Scientist: The target is a RidA family protein from a Gammaproteobacteria bacterium.

Target sequence: MAIKTIVRGSGKFLYDNFHFSEAVESDGFLLCSGIIGTGQEGKVPDDIREEFDNAWSNIISLLKEAGADASHIAEYTSYHVGLQADMAAFMEVRDKYLREPWPAWTAIGITELAVPGAHVEIRVTAKLP

Starting minibinder: SLERMREYFEKFSDEQKELFDDLYDDVKEAMEAQGNEDITDDMVFVQVMFQMFMGGVGERFLQ

This is the structural model for those sequences.
Amino acid sequence: MAIKTIVRGSGKFLYDNFHFSEAVESDGFLLCSGIIGTGQEGKVPDDIREEFDNAWSNIISLLKEAGADASHIAEYTSYHVGLQADMAAFMEVRDKYLREPWPAWTAIGITELAVPGAHVEIRVTAKLP
Amino acid sequence: SLERMREYFEKFSDEQKELFDDLYDDVKEAMEAQGNEDITDDMVFVQVMFQMFMGGVGERFLQ
């Protein structure tokens, strides 16, 4: 059973030193590592709507590398620091990127993320065209 | 490994070291704000390197 890794530029460092792939393709599915809302300088912005927009934009960029787009998302899980306070803002930003048919969704509140100061990490599974 | 990451850092350009230093202070402050105690240089270093490459800033090293 072959598993193909998708490792973009900086992903080689993470693959070699933190031992994970940005995404893997298996049996027509794209299984993505969690994606956070870092901007161009590798920083999470103070504005949570900008952070969420970065997270979704980063997801779209990863899907594009695999030849997919948001319509191919089958399910996603969002991990939130401060979920209940942020839910409305998250849904507003998300709806800029997602359309019907709606994918499966789990939202869960957590204590912290691996990147200090981050408020969301989103894990996506897509069905490749 | 930490040793391998330190070797990567030694090869950073001046520009990349400036970005690292900028992130270092921000990351340490964020870790302190989350209530972490006894924060060491190694802990902050690993987090900054992780963040730099998660955000694509380190991409210029891979070529």

Colleague: Every structure and effect here comes from computational prediction, not measurement.

Scientist: After the binder edits M31F, Q34S, F53Y and L62I, does binding go down?

Colleague: No, predicted binding stays level. Positions 31 and 34 lose the target's P116, and 62 loses its G9 and S10. Y53 keeps the aromatic packing against target S10, F13 and L14, though the backbone hydrogen bond to S10 goes. The starting design remains the baseline.

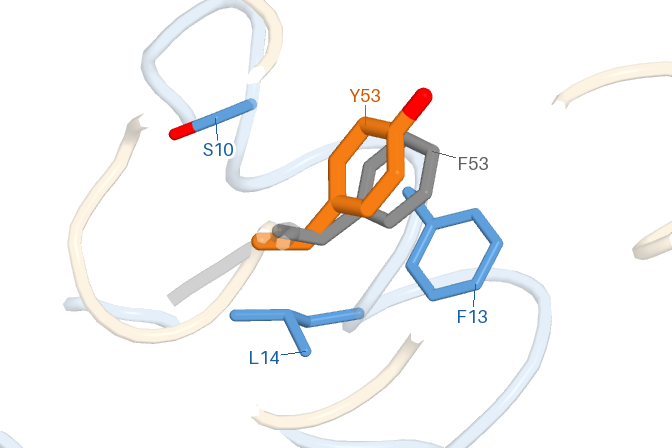
F53Y beside target S10, F13 and L14, with the old side chain gray, the new one orange and target residues blue. In every panel, a dashed line is a polar contact in that particular model; the text follows the consensus of the predictions, so the two can differ.

Scientist: What do R4K, F50K, E59M and L62R do to the strength of the complex?

Colleague: Nothing notable in the prediction. F50, in binder helix 3, lies against target L14, F18, F20 and V115, while lysine keeps only F18. Positions 4 and 62 disengage, and M59 only grazes target S10. The contacts don't explain why these losses cost so little.

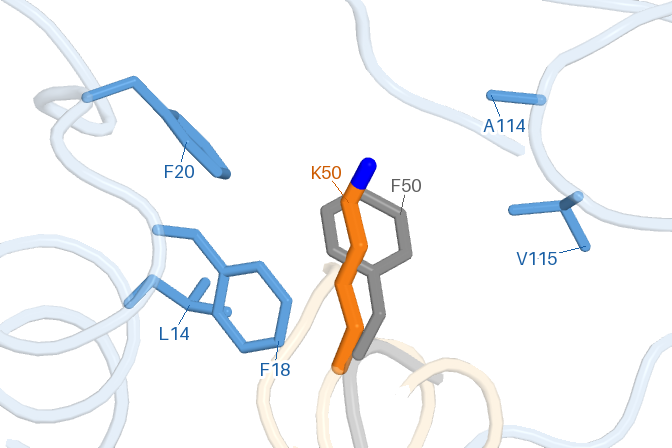
F50K with target L14, F18, F20, A114 and V115.

Scientist: Does E59G make the binder bind better?

Colleague: No, computed binding is about the same. E59, in helix 4, rests on target G9, which glycine hardly reaches. Binder F50 and V57 pick up target A114 and Q40, possibly compensating.

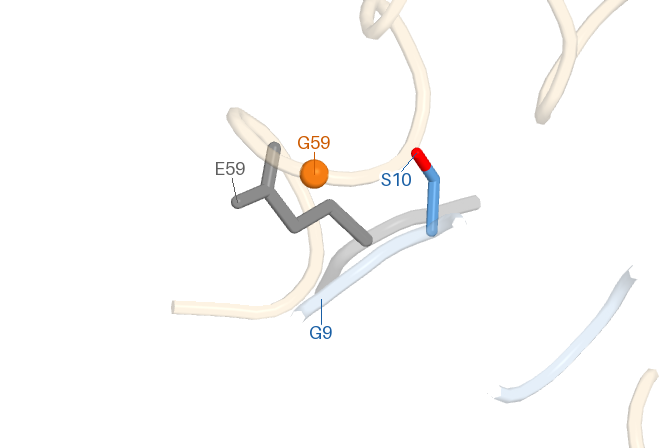
E59G near target G9 and S10.

Scientist: Does binding drop after L62A?

Colleague: No, it is predicted to hold. Shortening this residue in the binder's tail removes its packing on target G9 and S10, so that contact seems dispensable.

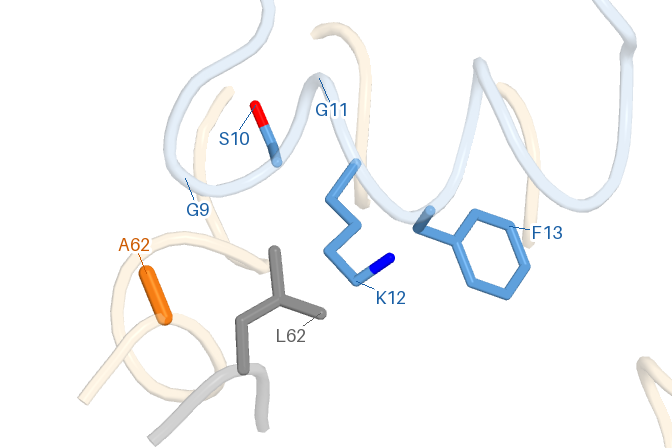
L62A with the target stretch from G9 to F13.

Scientist: How do Y8S, Q34V and V57F affect the complex?

Colleague: Its modelled strength hardly changes. Serine nearly loses the tyrosine's contact with target F13, V34 leaves target P116, and F57 leaves target E41. Binder D26 gains packing on target K43. None of these mutants replaces the baseline.

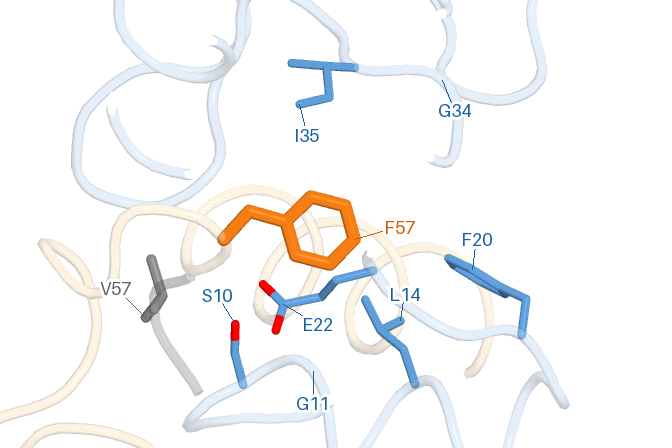
V57F, with the old binder laid onto the new pose, near target S10, L14, F20 and I35.

Scientist: Does Q47A improve binding?

Colleague: Yes, predicted binding goes up. Q47, in helix 3, hydrogen-bonds to the backbone of target A114. Alanine gives that up and sits against target P116, while binder V27 gains P116 and F50 gains A114. A small nonpolar side chain probably lets this target loop nestle closer. This becomes the baseline.

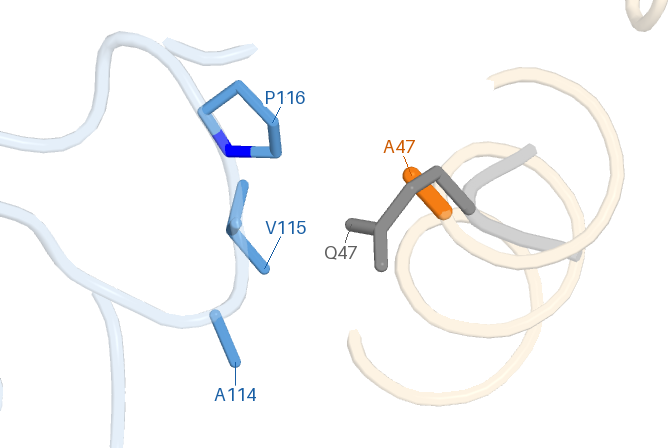
Q47A beside target A114, V115 and P116.

Scientist: With S1L and Y8W, does binding go down?

Colleague: Yes, it is predicted to fall, so both are dropped. L1 packs on target N17, which serine only brushes, and W8, in helix 1, contacts target F13 as tyrosine does. These contacts don't account for the decline, and neither edit can be blamed individually.

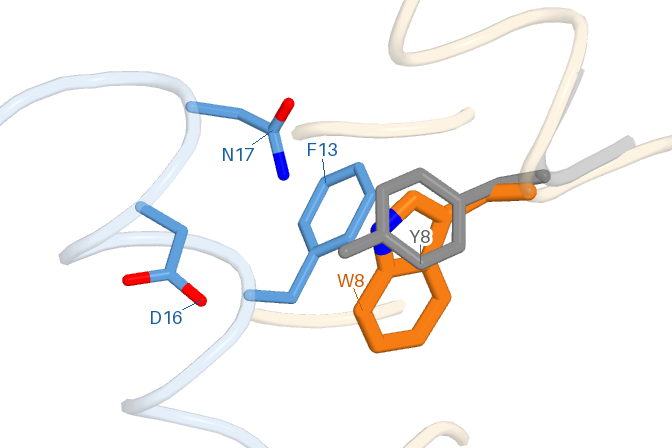
Y8W with target F13, D16 and N17.

Scientist: What do R4N, L19I and M54V do to the complex's strength?

Colleague: Little, by prediction, and the baseline stays. N4 turns a faint contact with target N17 into a hydrogen bond, and I19 keeps target E41. The shorter V54 retains target L14 and I36 but loses F20. Gains and losses may cancel.

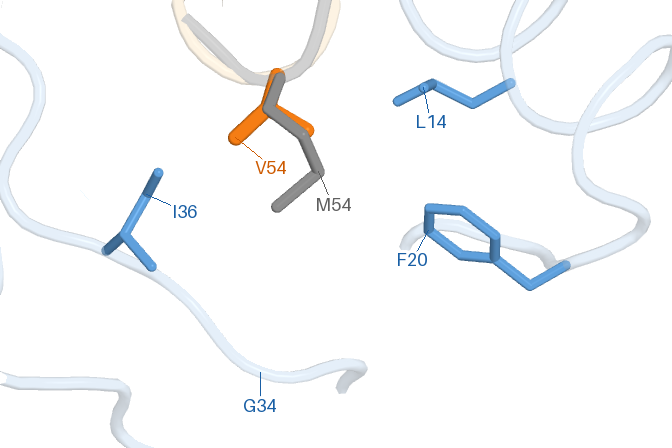
M54V among target L14, F20, G34 and I36.

Scientist: Do Y8E and E59D give better binding?

Colleague: No, expected binding is much the same, so neither is kept. E8 still lies against target F13, suggesting that a ring is optional at position 8. The shorter D59 pulls back from target G9 and S10.

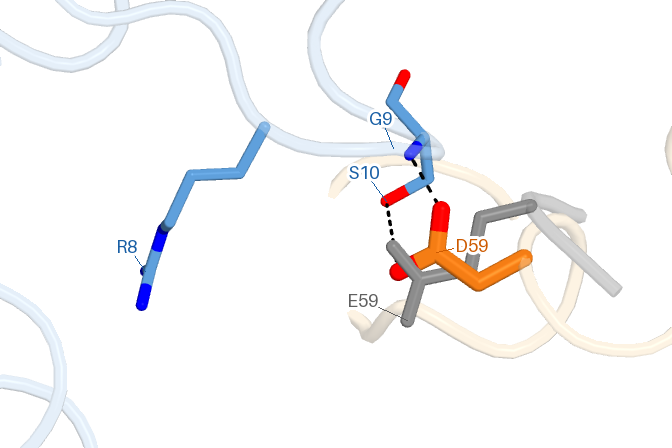
E59D near target R8, G9 and S10.

Scientist: Does binding decrease after D22E, D26F, M54S and L62I?

Colleague: Yes, computed binding goes down, and the mutant is set aside. In helix 2, E22 loses the salt bridge to target K43, while F26 packs on K43 and V44 but carries no charge. S54 scarcely reaches the target's hydrophobic L14 and I36, and I62 keeps target G9. Lost charge pairing or a polar group at 54 could be responsible.

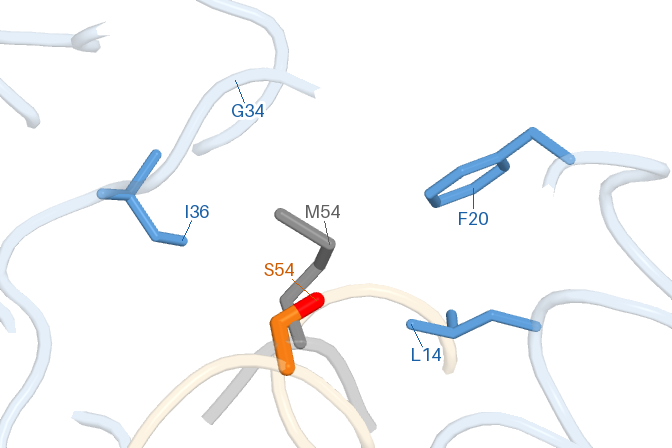
M54S with target L14, F20, G34 and I36.

Scientist: What is the effect of G55S on the complex?

Colleague: Nothing notable is predicted. Glycine only skims target T38 and G42, whereas serine hydrogen-bonds to T38 and packs on G42. Binder F53 loses its backbone bond to target S10, perhaps offsetting that. The baseline is unchanged.

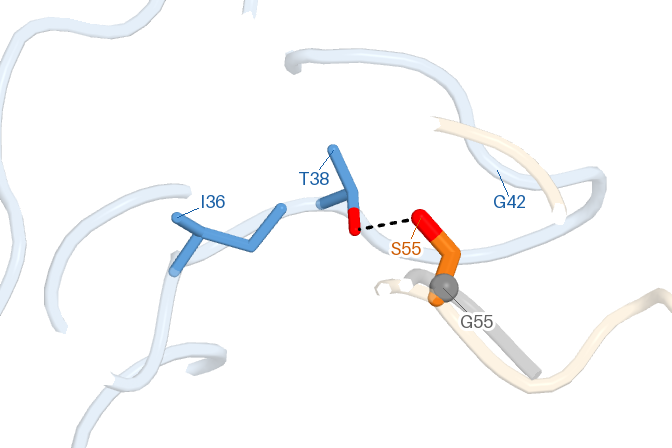
G55S beside target I36, T38 and G42.

Scientist: Does F53R help the binder bind?

Colleague: No, predicted binding is far worse, and the edit is dropped. F53 lies against target S10, F13 and L14, but with arginine no reliable bound arrangement emerges. A flexible, charged side chain is presumably a poor substitute for a ring on this largely hydrophobic patch.

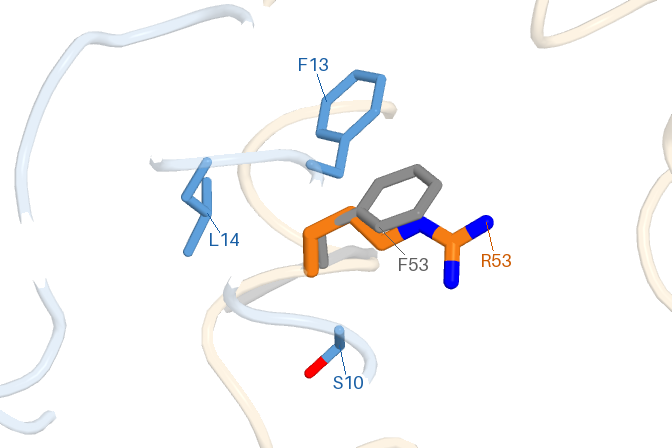
F53R with target S10, F13 and L14.

Scientist: After V27A, F53Y and G55S, is binding lower?

Colleague: No, modelled binding rises instead, giving a new baseline. A27 still touches target P116, Y53 preserves the ring's packing, and S55 again bonds to target T38. G55S alone and F53Y in a group made no clear difference earlier, so the gain could come from V27A or from the combination.

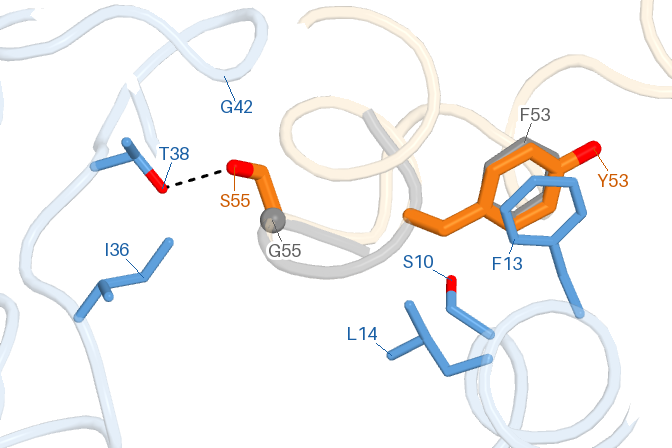
F53Y and G55S with target S10, F13, L14, I36, T38 and G42.

Scientist: What do E10D, L19I, M54A and G58P do to the strength of the complex?

Colleague: They are predicted to strengthen it, and all carry forward. Position 10 stays off the interface, I19 keeps target E41, and P58 newly brushes target S10. A54 gives up most of methionine's packing on target L14, F20 and I36. Proline might stiffen the start of helix 4, but the contacts don't explain the gain. Small size alone seems unlikely to explain the earlier decline involving M54S.

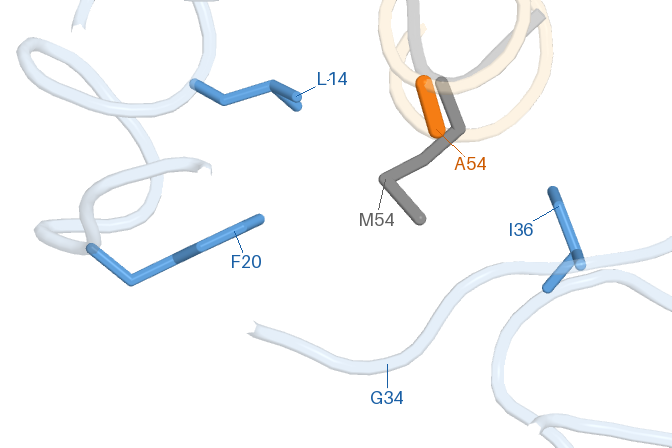
M54A among target L14, F20, G34 and I36.

Scientist: Does Q51L make binding stronger?

Colleague: No, computed binding is much worse, so glutamine stays. Q51, in helix 3, hydrogen-bonds to the backbone of target G42 and packs on V115. Leucine touches both but cannot make that bond, probably leaving a polar backbone group covered without a partner.

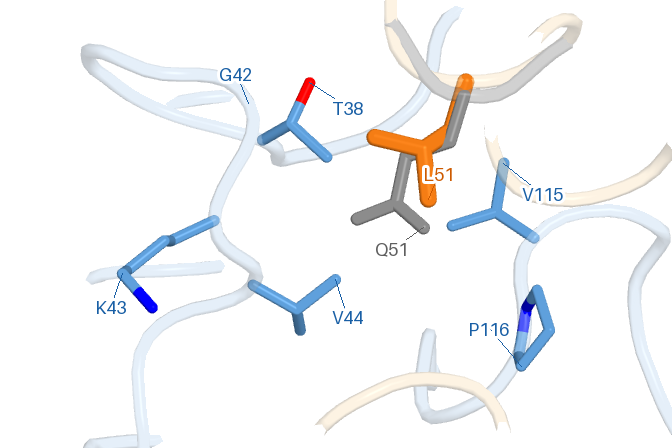
Q51L with target T38, G42, K43, V44, V115 and P116.

Scientist: Does binding go down with F50L and L62A?

Colleague: No, the prediction goes up, and this becomes the baseline. L50 keeps target F18 and F20 while releasing L14, A114 and V115. Position 62 has no lasting contact either way. Binder R60 gains hydrogen bonds and packing with target Q40. Since L62A was neutral on the starting design, F50L is the likelier cause, perhaps letting the binder settle differently, though it isn't isolated.

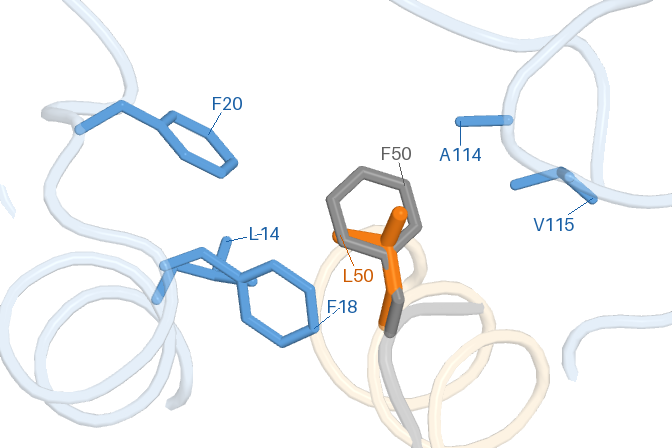
F50L with target L14, F18, F20, A114 and V115.

Scientist: How do Y53K and F61I change the complex's strength?

Colleague: They greatly weaken it in the prediction. K53 still reaches target S10, F13 and L14, and even restores the backbone bond to S10. I61 loses target E41, and binder R60 loses its hydrogen bonds to Q40. Either edit may contribute, but the result with arginine points toward positive charge replacing the ring at 53.

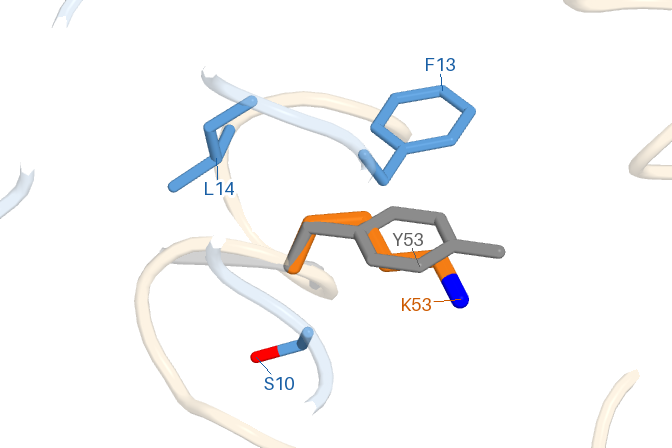
Y53K beside target S10, F13 and L14.

Scientist: Which design comes out best overall?

Colleague: The baseline carrying E10D, L19I, V27A, Q47A, F50L, F53Y, M54A, G55S, G58P and L62A. It is predicted to bind far better than the start, with a confidently modelled interface.

Final sequence: SLERMREYFDKFSDEQKEIFDDLYDDAKEAMEAQGNEDITDDMVFVAVMLQMYASGVPERFAQ

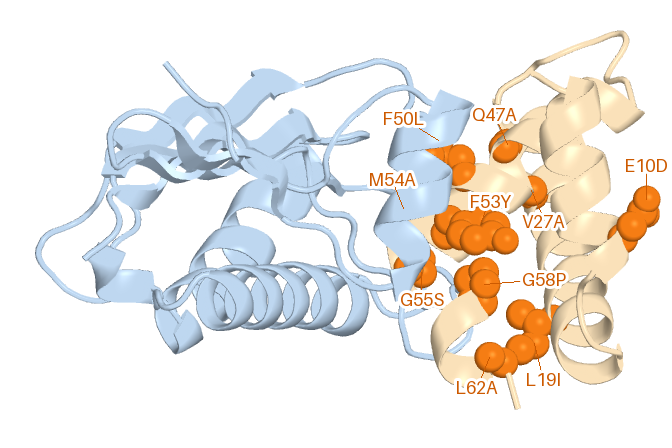
The whole final complex, with the target pale blue, the binder pale orange and side chains that differ from the start as orange spheres.

Scientist: So what does this target want from a binder?

Colleague: The predictions favor an interface built on helix 3: an aromatic ring at 53 against target F13 and L14, glutamine at 51 bonding to the target's G42 backbone, and alanine at 47 against its P116. With support only from combined edits, they also favor leucine at 50 against target F18 and F20, and alanine at 27 and 54.

Around that core, the best model pairs binder D26 with target K43, S55 with T38, and R60 with Q40, while binder positions 59 and 62 appear tolerant. The predictions argue against positive charge at 53 and against losing the hydrogen bond at 51, and they don't reward extra contacts for their own sake.